Side-chain changes in a minibinder against a PadR-like transcriptional regulator

The surface this binder covered on its target, a bacterial transcriptional regulator of the PadR-like family, was mostly helical. It combined leucines, isoleucines and a tryptophan with several polar and charged residues, and it took in a loop carrying valine, leucine and methionine.

Target sequence: MTKINKELLKGSSDILLLKILADKPLYGYEIAKQIKQLSDDVLAMGEGTLYPLLHRLEQAKLLESFWQDANGRKRKYYALTAQGKKILETKTAEWKAFTEAINSIVS

Starting binder sequence: SPDDDWLSFDPEDIELHTIAFGGFAFAFLEAKRNPTRRTRRRLRRAAANFFDVLEVLRARARARQ

Structure prediction before any mutation:
């Protein structure tokens, strides 16, 4: 359990972040705000703790980043790449199949 | 607002941070797919655990300064 848990948990992190970015590009504050809302305000992440997660996905070429002017301020936006969209679909399907198989065994 | 940039400097702490956030993400995906009292409780516990891990990582970073 513990060894497969690490890969499953890291994969779940990828799925959540890619899902948050699936509709449109967002910048760090907006991503952190969505994570806070998803946790019912229990998880108030600073942008600094968010960037290692985003950097990992950018290095894997699942995200790309660009600077954009918004209301007179430059902000770093993150967006899914074509590969990021593909991986989100694949990992989501794998996650669903895994959880369904586990539920059928334990029920 | 607290500045968490310190987290980016230690690879072991980044790994723990990623795994703890993954625990929240897994519980969220489970609760979204199957919203029950149990999956919501697991989600709240996973979020609390991530916060606890983050506090430990902040303390470890301060001890290195």
């Amino acid at each position: 359990m513990t060894k497969i848990n690490k890969e499953l948990l890291k994969g779940s992190s990828d799925i959540l972040l890619l899902k948050i970015l699936a509709d449109k590009p967002l910048y760090g504050y907006e991503i952190a705000k969505q994570i806070k809302q998803l946790s019912d305000d229990v998880l108030a992440m600073g942008e600094g703790t968010l960037y290692p997660l985003l950097h990992r996905l950018e290095q894997a070429k699942l995200l790309e980043s660009f600077w954009q002017d918004a209301n007179g301020r430059k902000r770093k936006y993150y967006a899914l790449t074509a590969q990021g969209k593909k991986i989100l679909e694949t990992k989501t399907a794998e996650w669903k199949a895994f959880t369904e198989a586990i539920n059928s065994i334990v029920s | 607002s607290p500045d968490d940039d310190w987290l980016s400097f230690d690879p072991e702490d980044i790994e723990l941070h990623t795994i703890a956030f993954g625990g929240f993400a897994f519980a969220f995906l489970e609760a979204k797919r199957n919203p029950t009292r149990r999956t919501r409780r697991r989600l709240r516990r996973a979020a609390a655990n991530f916060f606890d891990v983050l506090e430990v990582l902040r303390a470890r970073a301060r001890a290195r300064q």

The 65-residue binder met the target mainly through its second helix, while its third helix lay against the loop. None of these binders was made or assayed, so every structure and binding effect here is a prediction. Each variant was built on the reference, meaning the best design up to that point, and compared with it.

The first change was A25L, in the second helix, where alanine sat against target S12 and L16. For binding to the target, A25L was predicted to be very harmful. No reliable bound arrangement emerged, and the change was dropped. Leucine was probably too bulky for a place where binder and target came so close.

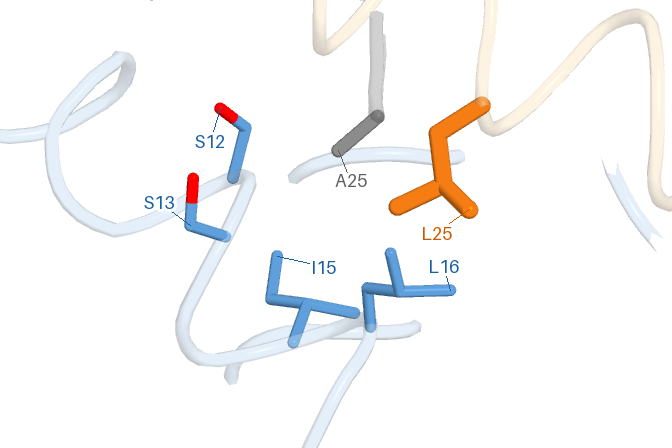
A25L beside target S12 and L16, with the old side chain gray, the new one orange and target residues blue. Throughout, dashed lines are the polar contacts of just the one model drawn; the text goes by what most predictions agree on, which may be fewer bonds.

F21M+A47I altered two helices. Binder F21 had been surrounded by target S13, L16, L17, I35, M45 and L53, and binder A47 had touched V42 in the target loop. For this variant, the predicted strength of binding shrank sharply, and the complex could not be modelled with confidence. Losing the aromatic ring was a plausible cause, but its effect could not be separated from that of the added isoleucine.

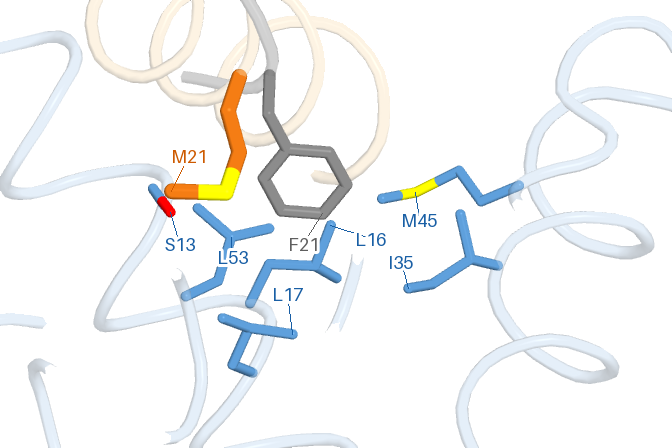
F21M, laid onto the reference pose, among target L16, L17, I35, M45 and L53.

D5T replaced a first-helix aspartate that only grazed target G48. In this variant, the binder's modelled hold on the target was much weaker, with no dependable placement. So marginal a contact did not explain the loss.

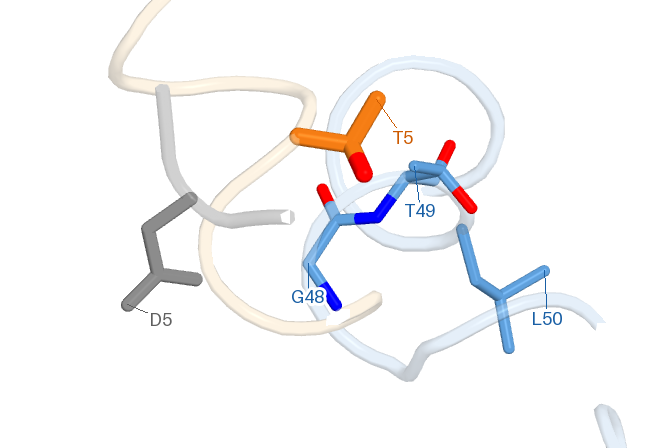
D5T, laid onto the reference pose, near target G48, T49 and L50.

G23S+A25L enlarged two small second-helix residues, a glycine that brushed target L9 and the alanine facing target S12 and L16. The pair was computed to be very harmful to binding and gave no convincing complex. A25L had already done as much alone, so this said little about the serine.

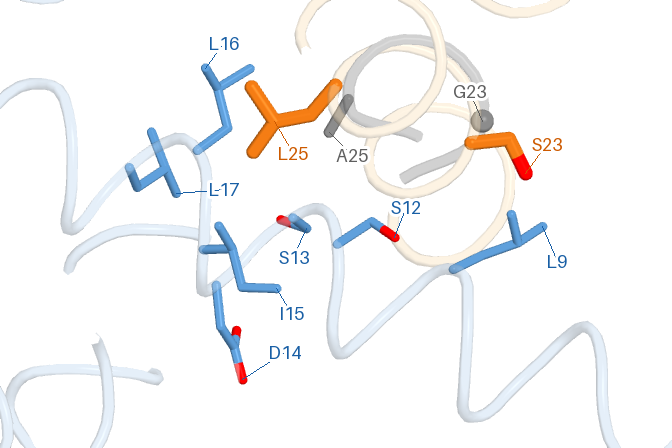
G23S+A25L, laid onto the reference pose, near target L9, S12 and L16.

E30D shortened a second-helix glutamate that rested on target W95. The expected strength of binding fell steeply, and the binder's position became uncertain. Aspartate keeps the charge, so its shorter reach or its lower preference for helices may have been responsible. The starting design remained the reference.

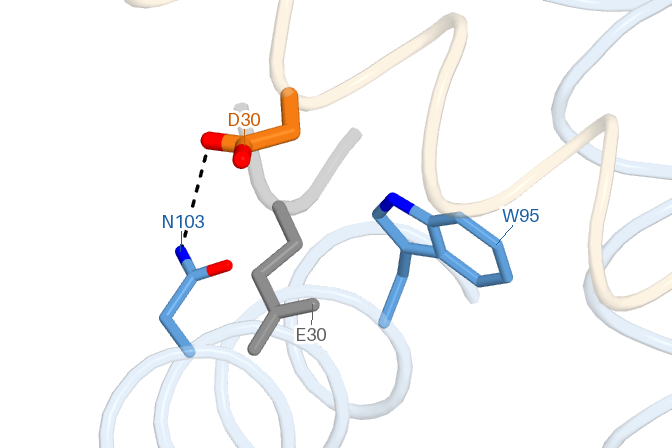
E30D with target W95 and N103.

F51Q changed a third-helix phenylalanine that made only glancing contact with target V42 and L43. In the F51Q variant, the binder's predicted hold was stronger, and it became the reference. The glutamine lay against target L43 and hydrogen-bonded to the backbone of target A44. Loops often leave backbone groups free, which an amide can pair with and a phenyl ring cannot, and this likely helped. Elsewhere, binder W6 reached target P52 and binder L54 reached target M45, while binder F21 lost target L16.

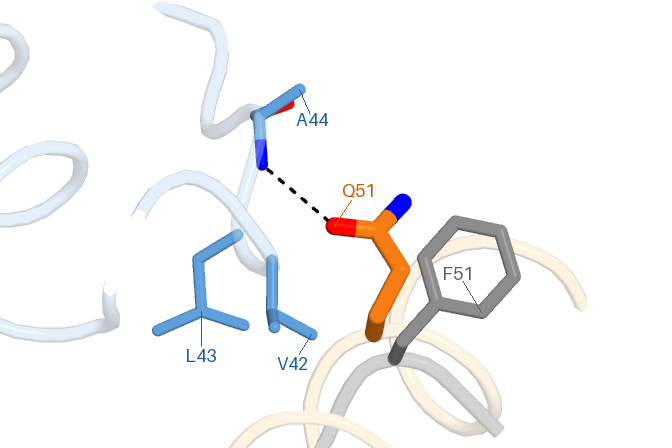
F51Q beside target V42, L43 and A44.

F28L replaced a second-helix ring that lay on target L16 and L38. For binding to the target, F28L was predicted to be beneficial, and it joined F51Q in the reference. Leucine kept both partners and added target S39. Binder F21 regained target L16, binder H17 met target P52, and binder K32 hydrogen-bonded to the backbone of target L38, although a few other contacts lapsed. The smaller hydrophobic side chain may have let the helix settle more snugly.

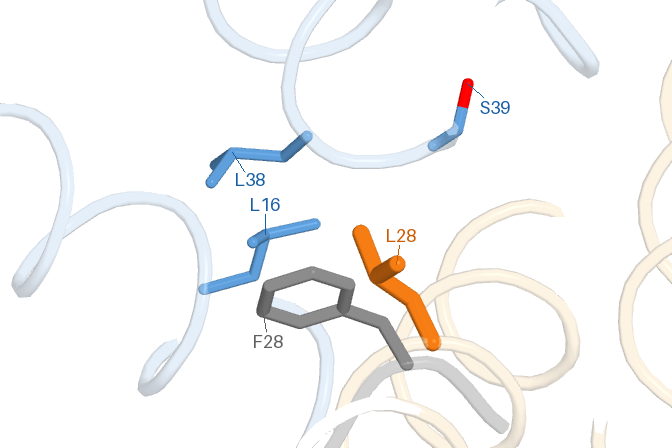
F28L with target L16, L38 and S39.

A25Q put a long polar side chain in place of the alanine facing target S12 and L16. For this variant, the computed strength of binding shrank greatly, and no trustworthy complex was found. Glutamine and leucine differ in polarity but are both much larger than alanine, which pointed to size as the problem.

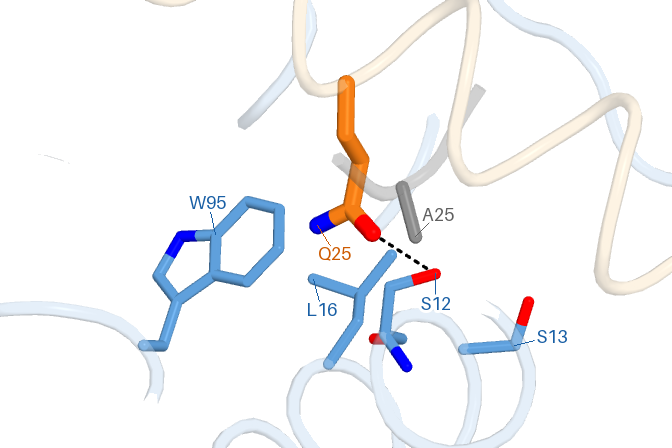
A25Q near target S12, S13, L16 and W95.

L29F+L54H exchanged two leucines. Binder L29 had touched target S12, I15 and W95 from the second helix, and binder L54 had touched target T49 from the third. The binder's modelled hold was stronger, and both changes were carried forward. F29 kept those partners and added target L16, while H54 stayed on target T49. Binder W6 also gained target Y51 and H55, though binder R33 left target W95. A broader ring plausibly suited the hydrophobic patch beside that tryptophan, but neither change was tried alone, so the credit belonged to the pair.

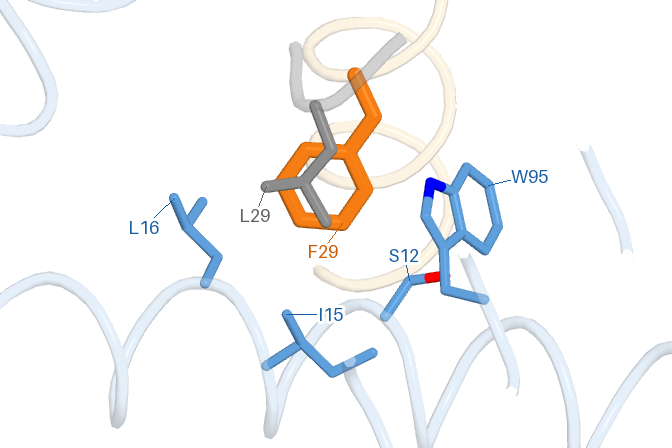
L29F with target S12, I15, L16 and W95.

F21N put a small amide where the ring had nestled among target S13, L16, L17, I35, M45 and L53. For binding, the change was predicted to be severely harmful, leaving no credible bound arrangement. Asparagine probably underfilled this largely hydrophobic pocket and brought polar atoms that are costly to bury.

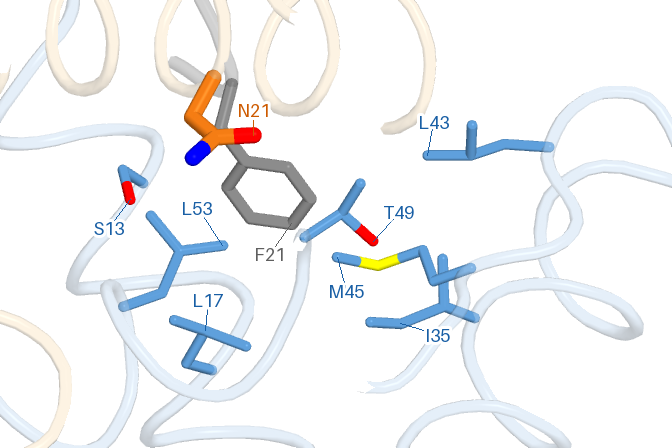
F21N, laid onto the reference pose, among target L17, I35, M45 and L53.

A25L was then tried on the updated reference, where the alanine still faced target S12 and L16. The predicted strength of binding shrank, though less drastically than before. This time a complex could be modelled, and in it the leucine kept only target L16. Binder T18 gained contacts, but binder F21 lost target L17, and binder F24 lost target L16 and I35. The extra bulk seemed to shift the neighbouring rings away from their partners.

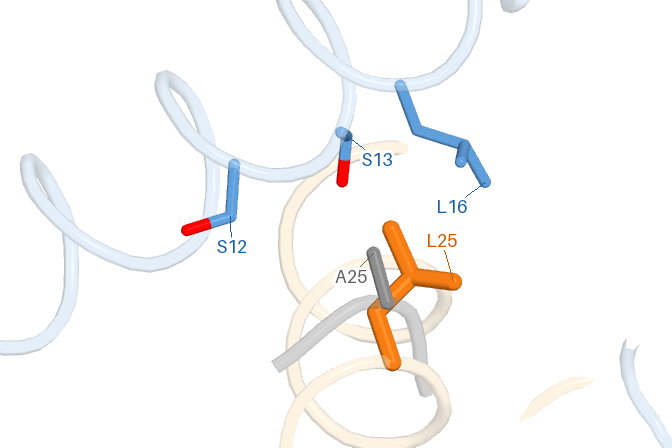
A25L with target S12, S13 and L16.

E15D shortened the second-helix glutamate that formed a salt bridge with target K10. In this variant, the binder's expected hold was essentially unchanged, and the reference kept E15. Aspartate preserved the bridge and also lay against the lysine, whose flexibility presumably made up for the shorter reach.

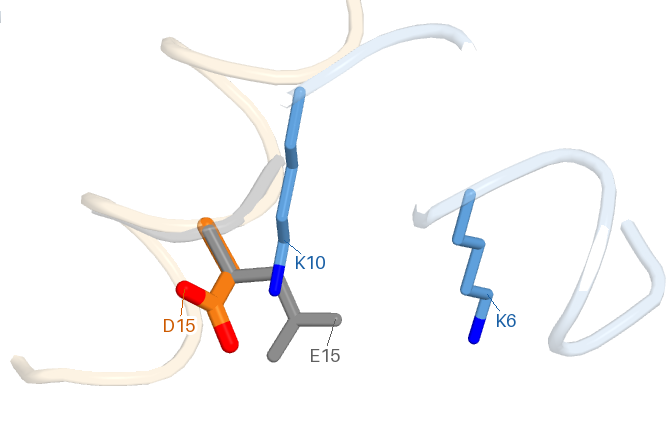
E15D near target K6 and K10.

G22M added a long side chain at a second-helix glycine that lightly touched target L9, S12 and S13. For binding to the target, G22M was computed to be very harmful. Methionine made contact with target L9, K10 and S13, but binder E15 lost its salt bridge to target K10, binder T18 left the same lysine, and binder I19 left target L9. The lack of a side chain had probably been what let this stretch of helix lie so close.

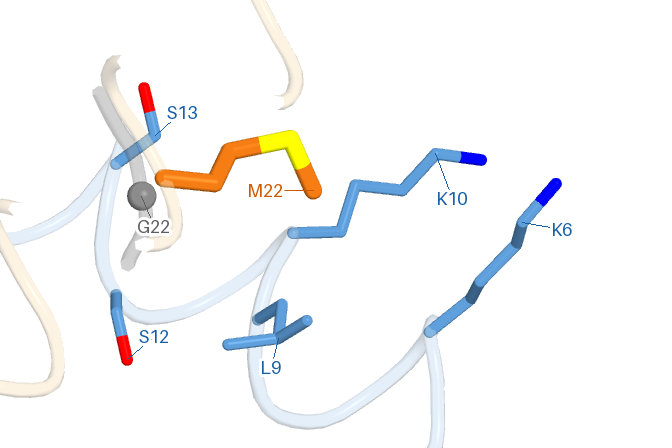
G22M among target L9, K10, S12 and S13.

F50W enlarged a third-helix ring that rested on target L43, M45 and T49. For the F50W variant, the modelled strength of binding shrank. Tryptophan kept those partners and reached target L50, but binder F21 lost target M45, and binder R33 lost its hydrogen bond to target N103. The larger ring may have disturbed the packing around the methionine it had shared with F21.

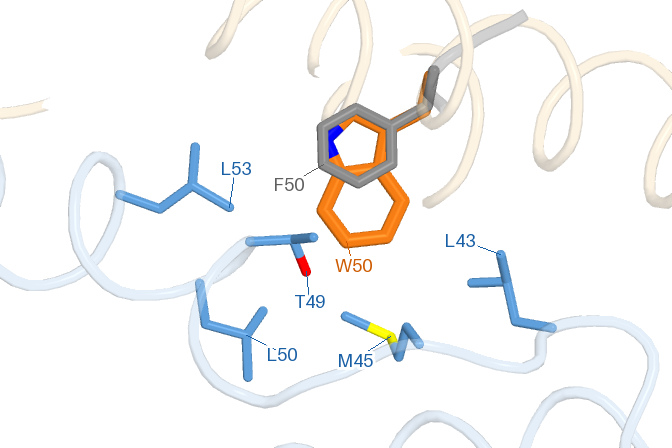
F50W with target L43, M45, T49 and L50.

R44K swapped one basic residue for another where the third helix touched target V42. The binder's predicted hold was about the same, and the change was not kept. Lysine still met the valine, and binder R40 gained a hydrogen bond to the backbone of target D40. Either side chain's hydrocarbon stem could likely supply the valine contact.

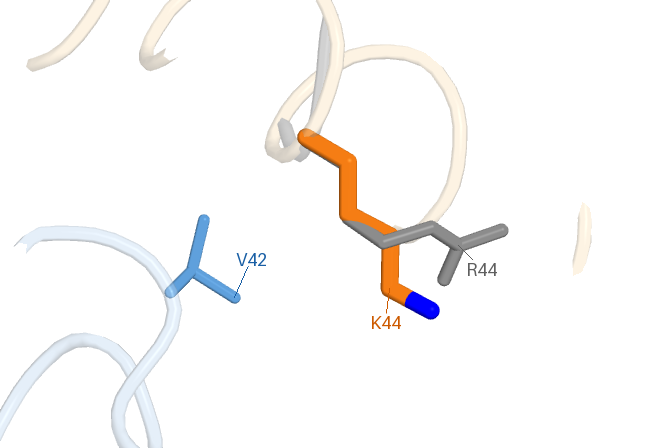
R44K beside target V42.

L43F+R44K changed adjacent binder residues that both leaned on target V42. For binding, the pair was predicted to be inconsequential and was set aside. Both new residues kept that contact, and the phenylalanine added target S39. However, binder L28 lost that serine and binder A47 lost target L43, so the gain and losses may have cancelled.

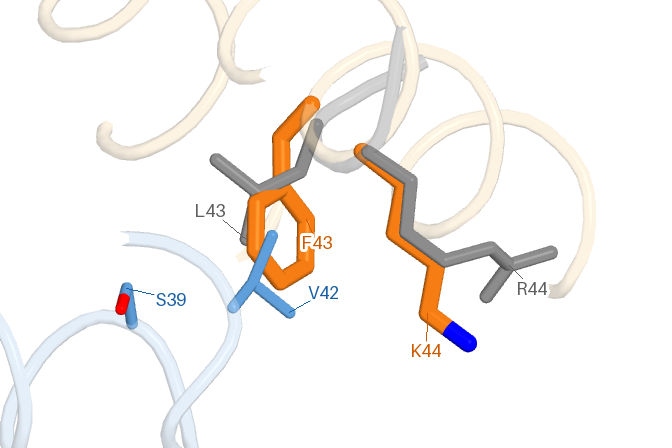
L43F+R44K with target S39 and V42.

R33L removed the second-helix arginine that hydrogen-bonded to target N103. The computed strength of binding persisted, and the reference stayed as it was. Leucine settled on target W95 and T99, while binder F26 lost target L9 and W95. New hydrophobic contact apparently made up for what was given away.

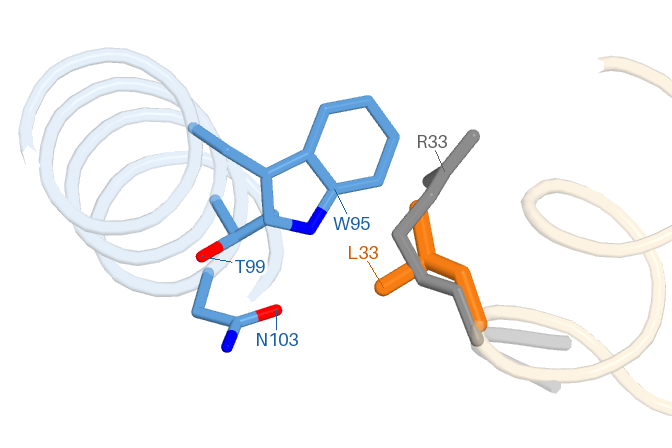
R33L near target W95, T99 and N103.

H54N replaced the third-helix histidine lying against target T49. In this variant, the binder's modelled hold was practically unchanged, so histidine stayed. Asparagine kept the contact and added a hydrogen bond to the threonine, while binder R33 lost its bond to target N103. The new bond may have offered little over one made with water.

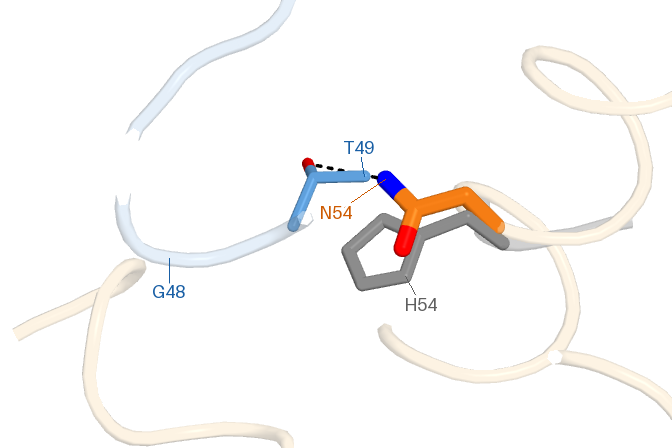
H54N beside target G48 and T49.

F21L+R33K changed the ring held among target S13, L16, L17, I35, M45 and L53, together with the arginine bonded to target N103. For binding to the target, the pair was predicted to be harmful. Leucine stayed in the pocket but no longer reached target I35 or M45, and lysine only skimmed target T99 and N103. Several nearby contacts also shifted. Since position 33 had tolerated leucine, an underfilled pocket was the likelier cause, though neither change was tried by itself.

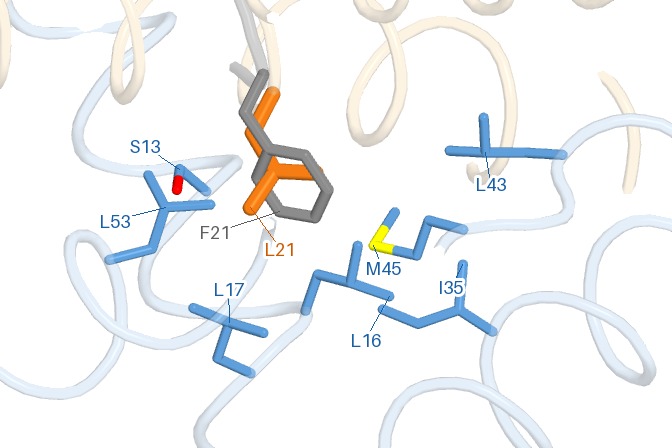
F21L among target L16, L17, I35, M45 and L53.

The best design overall was F28L+L29F+F51Q+L54H. It was predicted to bind far better than the start, and its interface was modelled with confidence.

Final binder sequence: SPDDDWLSFDPEDIELHTIAFGGFAFALFEAKRNPTRRTRRRLRRAAANFQDVHEVLRARARARQ

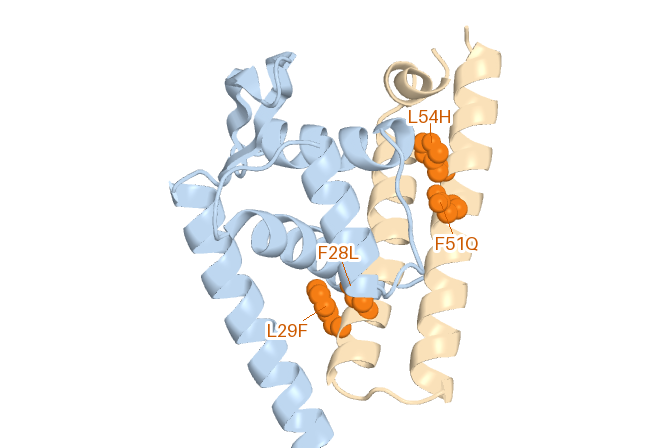
The final complex, with the target pale blue, the binder pale orange and the side chains that differ from the start as orange spheres.

The predictions favored a binder whose second helix laid a closely fitted hydrophobic face on the target. Phenylalanine at binder position 21 filled the pocket around target L17, I35, M45 and L53, with binder F24 and F26 covering the surface nearby. Leucine did better than phenylalanine at 28, and phenylalanine at 29 was favored together with histidine at 54. Along the target loop, the preferred binder residues were phenylalanine at 50 and, at 51, a glutamine able to reach the backbone. Either acidic residue at binder position 15 paired with target K10, and binder positions 33, 43 and 44 allowed some variety, as did 54.

The predictions argued against adding bulk at binder G22 or A25, putting a smaller or polar residue at 21, or using tryptophan at 50. They also favored leaving binder D5 and E30 alone, although the contacts gave little clue why.